User: The target is a DUF982 domain-containing protein from the Rhizobium/Agrobacterium group.

Target sequence: MPLNDVPWTLPVRIRLQCGLERTFTGAYDALDFLENEWPLRHGKRHERAVKTCRGVLNGIIPSTVAREAFVAACLEAGMPSVLAPWKGKPKTHPARPARLVAH

Starting minibinder: SPFYESLEAVTLEDGDTIYWGPNFFIFEGEDFYYVYFFDEDTDEEYNGTFDTREEAEAFVLELEQ

Predicted starting complex, target first:
């Protein structure tokens, strides 16, 4: 299957357990981190994030769903997102329909 | 609705909502509903896009039969 690694419109910045911040731009680099660099036990949210990121790369799952699953997995592992320019100010995201994949 | 109340709902910062089921999810956008469903017995994937919550629910229920 060809890879469908379209960058997220809003990248995710995660505070790692070491204290450094790392930016993730899409399902491919998120999946690599989940599978190869994950620092803790694999919880339910880790499993969901792995499956949804793979689904994005296979072209069947919308990338925004994998982004949310990845953020939730990181939070479950104690690695909160630090990229929240829209916190407390909800806005309609103009690119939302373009992130859904017709199958 | 009892169907949607049984799901784990996550509201995104832009107002869209993901309803997580055990082997499916429903994405609620501004004017559409996207469904992904994985059949654990056959390893088959299904999806669809619908205009209403009720149509998305019906799609899941038909696949669960």

The structures and binding outcomes here all come from prediction, not measurement.

Binder F25 rests against target I61 and V65. Does the F25I mutant bind less well than the starting design?

Expert: Yes, far less well, the prediction says. The mutant has no reliable placement on the target. A shorter, branched side chain probably cannot cover those hydrophobic residues as the ring does.

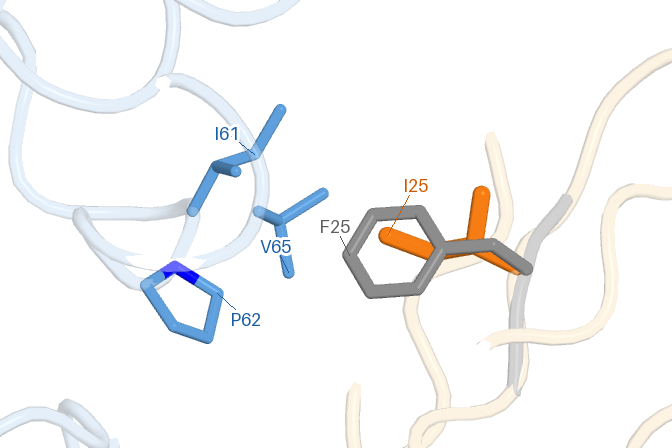
F25I overlaid on the earlier pose near target I61 and V65, with the old side chain gray, the new one orange and target residues blue. Dashes in these pictures mark polar contacts in a single prediction; the text follows the consensus of the predictions, so the two can differ.

User: Binder W20 lies against target R48, T52 and V65. How would binding shift with W20Q?

Expert: It is predicted to weaken sharply, with no dependable pose. Polar glutamine likely offers too little surface to replace the broad indole.

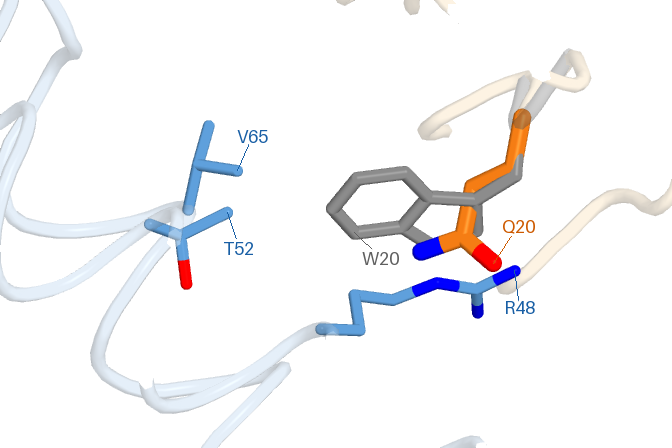
W20Q overlaid on the earlier pose, with target R48, T52 and V65.

User: Binder E8 forms salt bridges with target R45 and R48, and binder L12 contacts target E68. Is E8F/L12F worth synthesizing for tighter binding?

Expert: No, it is predicted to bind much worse, and its position is unresolved. Lost charge pairing or added bulk could be responsible.

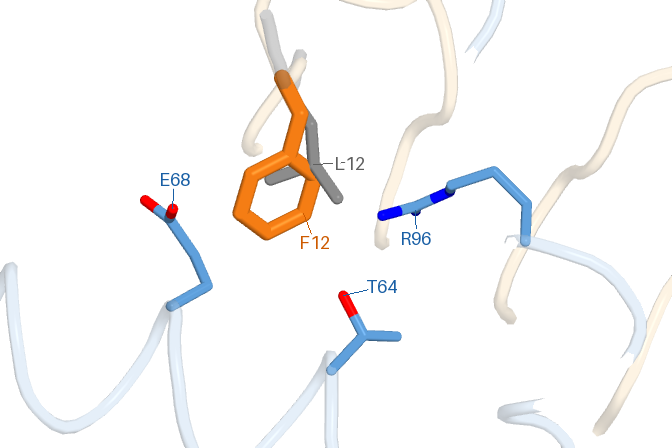
L12F overlaid on the earlier pose, with target T64 and E68.

User: Binder E45 and N47 only graze target I60. Could E45H/N47L weaken the interaction?

Expert: Yes, greatly, according to the model, which finds no convincing pose. Such faint original contacts do not explain the loss.

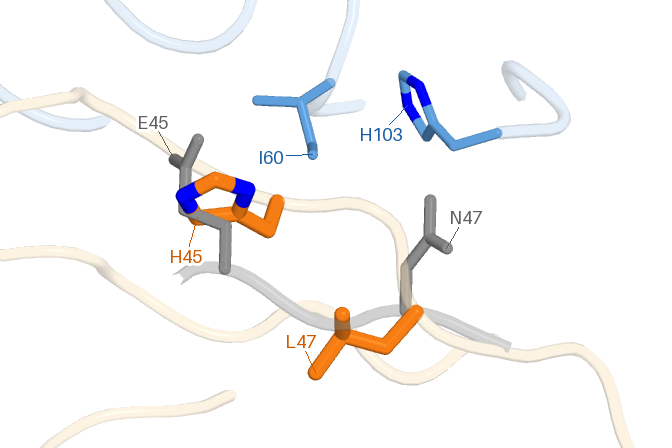
E45H/N47L overlaid on the earlier pose, with target I60 and H103.

User: W20F keeps an aromatic ring where the binder meets target R48, T52 and V65. Is binding diminished?

Expert: Yes, predicted binding drops steeply and the placement becomes uncertain. Aromaticity alone seems insufficient, perhaps because a single ring cannot span those residues.

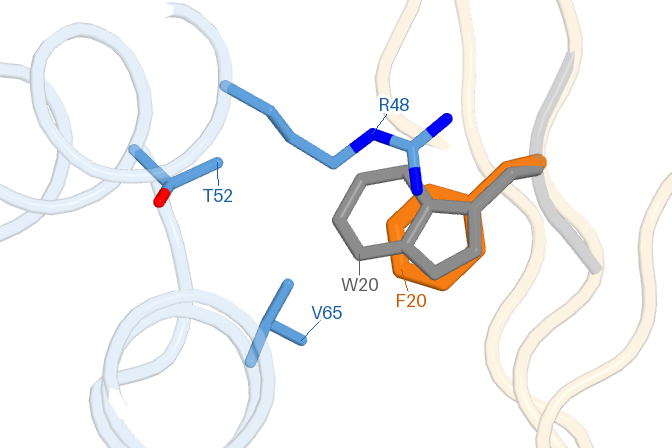
W20F overlaid on the earlier pose, with target R48, T52 and V65.

User: Does F25M, replacing the binder's ring beside target I61 and V65, bind less well than the starting design?

Expert: Yes, it is expected to bind far less well, with no trustworthy pose. Methionine is hydrophobic like isoleucine, so the flat, rigid shape of phenylalanine probably matters.

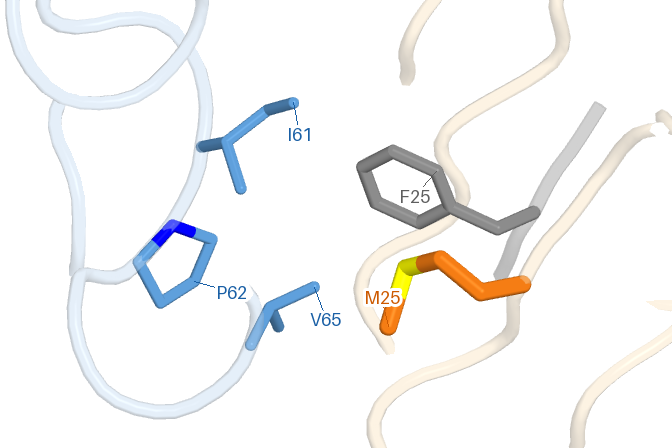
F25M with target I61, P62 and V65.

User: How would binding shift with W20L, which puts an aliphatic side chain in place of the binder's indole by target R48, T52 and V65?

Expert: It would likely weaken a great deal, and no clear pose emerges. Glutamine, phenylalanine and leucine are all smaller than tryptophan, suggesting that the site needs its full breadth.

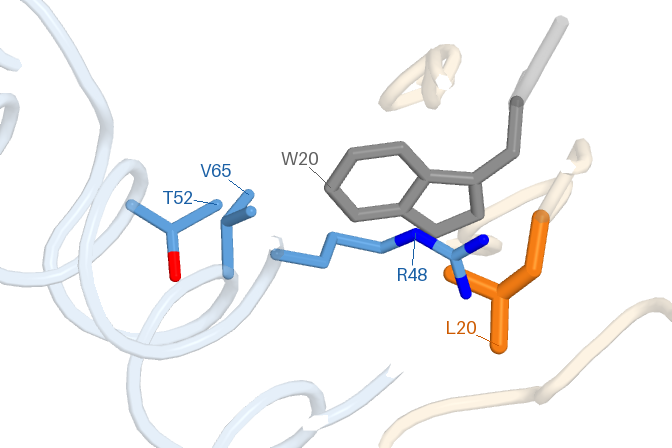
W20L with target R48, T52 and V65.

User: Binder E8 pairs with target R45 and R48, while binder F32, in a loop, makes no consistent contact. Is E8A/F32L worth making?

Expert: No, predicted binding is worse and the pose is doubtful. Losing the salt bridges is a plausible cause, though F32L may contribute.

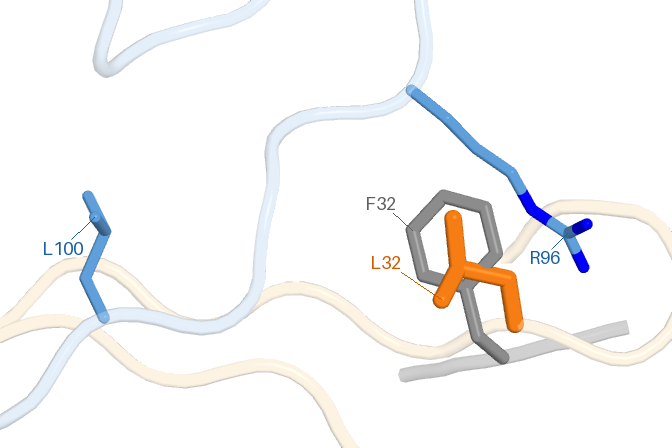
F32L with target R96 and L100.

User: Binder Y34 hydrogen-bonds to the backbone of target I60 and leans on target P62. Could Y34A, combined with reversing the charge that faces target R45 and R48 in E8R/Y34A, weaken the interaction?

Expert: Yes, the model expects weaker binding and cannot place the mutant reliably. Arginine may repel the target's arginines, and alanine removes the ring, so either could hurt.

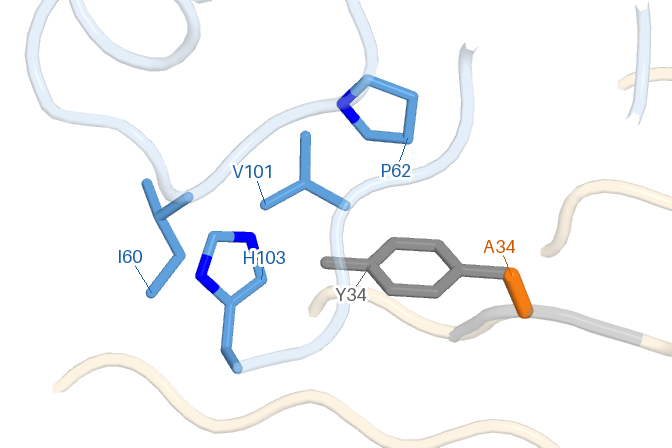
Y34A overlaid on the earlier pose, with target I60 and P62.

User: E8L/E45D changes the binder's partner for target R45 and R48 and shortens a side chain that skims target I60. Is binding diminished?

Expert: Yes, heavily in the prediction, with no settled pose. Every mutant lacking E8 fares worse, which suggests its charge matters, although each carries another substitution.

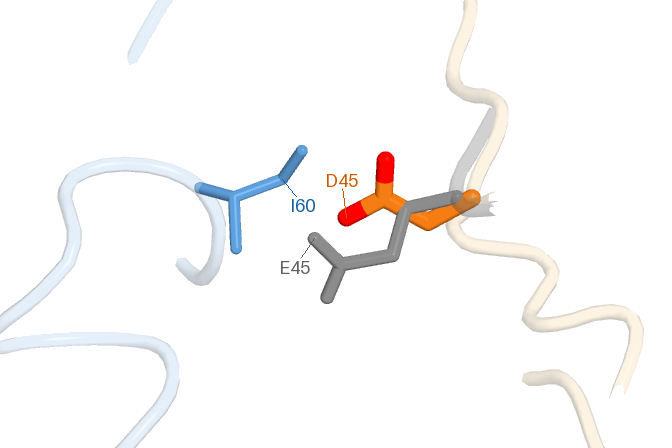
E45D overlaid on the earlier pose, with target I60.

User: Binder E13 brushes target W86, and binder N47 brushes target I60. Does E13K/N47Q bind less well than the starting design?

Expert: Yes, computed binding is weaker and the pose is uncertain. These marginal contacts offer no clear explanation.

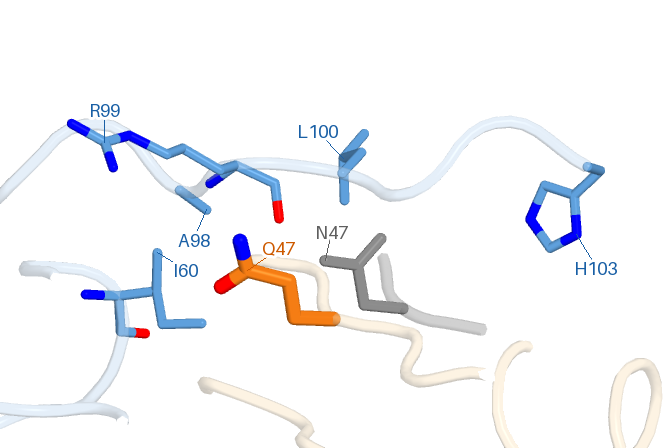
N47Q with target I60, A98, R99 and L100.

User: Y34F removes the binder hydroxyl that bonds to the backbone of target I60, keeping the ring beside target P62. How would binding shift?

Expert: It is predicted to strengthen greatly, and this mutant becomes the working design. F34 sits against target I60, P62 and P97. That nonpolar patch probably suits a plain ring, with the hydrogen bond having been worth less than the cost of burying a hydroxyl.

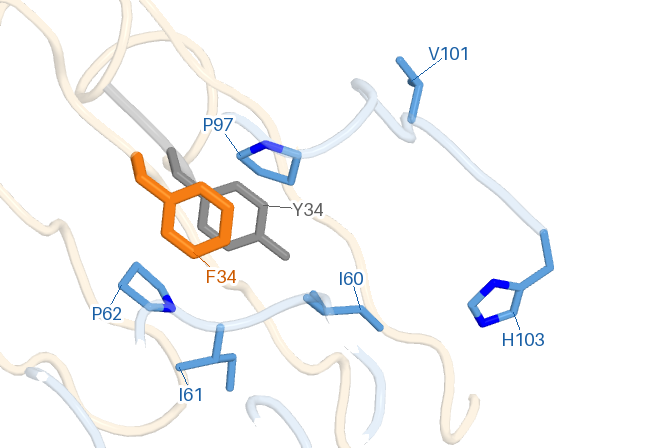
Y34F with target I60, P62 and P97.

User: In the working design, binder F25 contacts target I61 and V65. Binder N47 now rests on target I60 and shares a backbone-to-backbone hydrogen bond with target L100. Is adding F25Y/N47W worthwhile?

Expert: No, it is expected to bind much worse, without a credible pose. A hydroxyl may suit the hydrophobic site poorly, or tryptophan may crowd target I60. The pair cannot be separated.

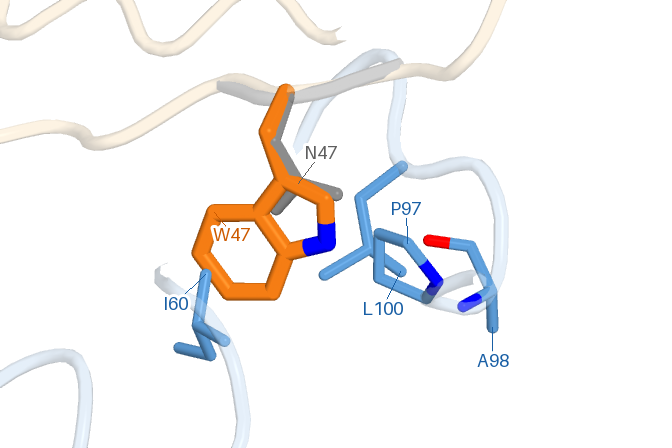
N47W overlaid on the earlier pose, with target I60, P97 and L100.

User: Binder T17 has no stable target contact, and binder F38 just reaches target K51. Could T17I/F38E weaken the interaction?

Expert: Unlikely. Predicted binding improves, and both substitutions join Y34F in the working design. Binder E38 forms a salt bridge with target K51, while binder I17 still makes no lasting contact. The binder also repositions, and its F34 loses target P97. The new charge pair is a plausible reason for the gain, but neither substitution is tested alone.

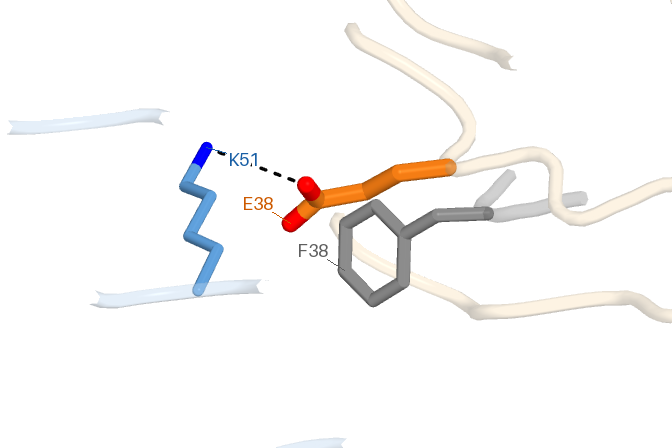
F38E with target K51.

User: Binder L12 now lies against target T64 and E68. Is binding diminished in the L12H mutant?

Expert: Yes, the predicted loss against the working design is large. H12 contacts target T64 and R67 and hydrogen-bonds to target E68, and binder F27 gains contact with target P62. The added contacts do not explain the decline. Leucine may simply fit better than a ring, which would also agree with E8F/L12F.

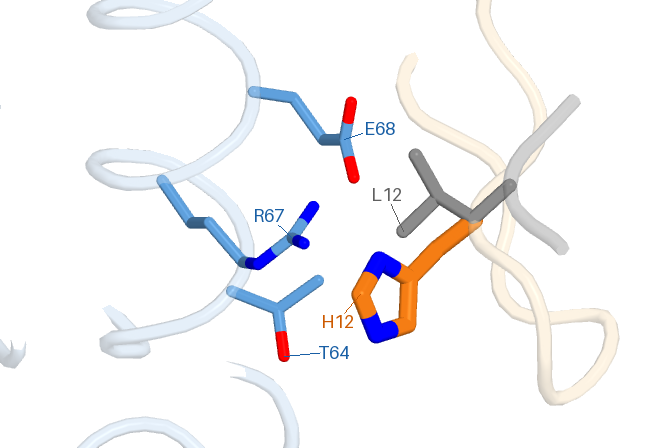
L12H with target T64, R67 and E68.

User: Binder F27 covers target T64 and V65, and binder N47 is now only lightly touching target I60. Does F27Y/N47A bind less well than the working design?

Expert: Yes, far less well in the model. Y27 keeps the same partners, A47 grazes target P97, A98 and R99, and the binder shifts. The extra hydroxyl or the loss of asparagine might disturb the fit, but the contacts do not say which.

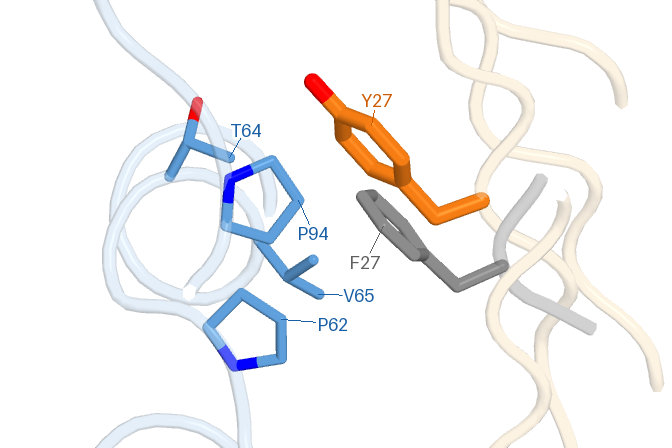
F27Y with target P62, T64 and V65.

User: Binder F34 sits against target I60 and P62. How would binding shift with F34H?

Expert: It would probably weaken severely, and the modelled pose is no longer reliable. Histidine is smaller and more polar, likely a poor match for this hydrophobic patch.

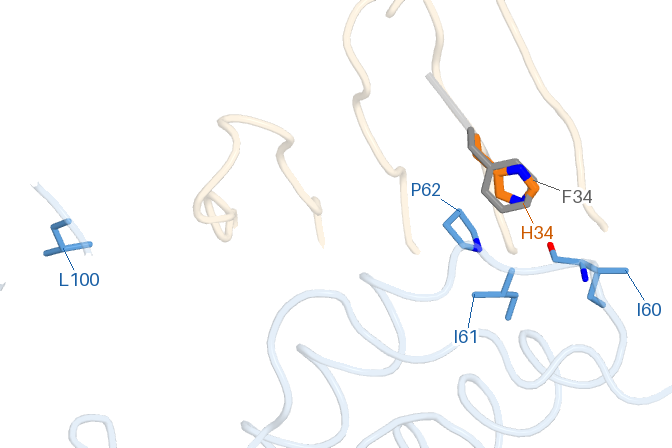
F34H with target I60, I61 and P62.

User: F34D puts an acid in place of that binder ring by target I60 and P62. Is it worth synthesizing?

Expert: No, predicted binding is far worse. The binder moves, and D34 makes only a glancing contact with target P62. A short, charged side chain probably cannot cover the patch, consistent with phenylalanine outdoing tyrosine and histidine here.

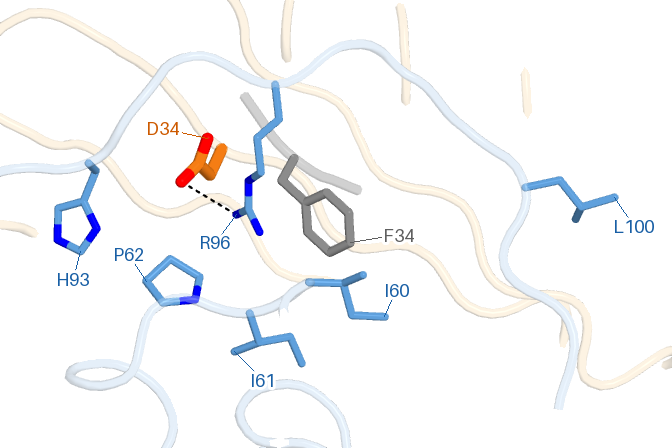
F34D with target I60, I61 and P62.

User: Which design comes out best, and what does this target want from a binder?

Expert: The best is T17I/Y34F/F38E, predicted to bind far better than the start, with a confidently modelled interface.

Final sequence: SPFYESLEAVTLEDGDIIYWGPNFFIFEGEDFYFVYFEDEDTDEEYNGTFDTREEAEAFVLELEQ

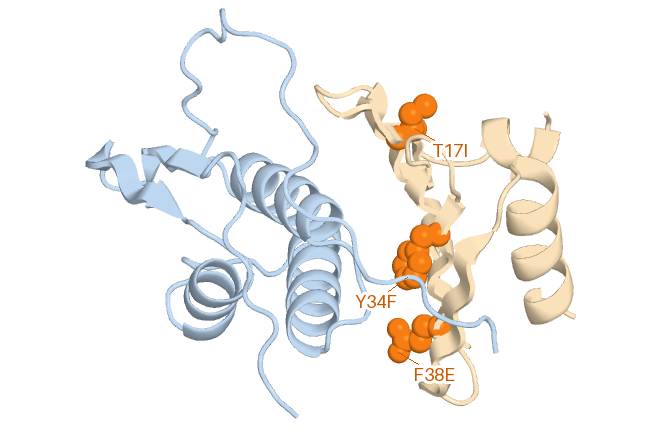
The final complex, with the target pale blue, the binder pale orange and side chains that differ from the start as orange spheres.

The predictions favor a hydrophobic, largely aromatic face on the binder's strands, set against the target's I60, I61 and P62 loop and the helix carrying T64 and V65. Binder position 20 wants tryptophan, spanning target R48, T52, V65 and A69. Positions 25 and 34 want phenylalanine, and position 12 prefers leucine. Binder F27 also looks worth keeping, though it is changed only in a pair. Binder V10, I18 and Y36 complete the face but are untested.

Acids facing the target's basic residues also appear favored: binder E8 against target R45 and R48, and binder E38 against target K51. The evidence for both comes from paired substitutions.

The predictions argue against shrinking W20, replacing the F25 ring with an aliphatic chain, removing the charge at position 8, or putting polar side chains at 12 or 34. Binder N47 calls for caution too, since every mutant that changes it fares worse, though always alongside another substitution.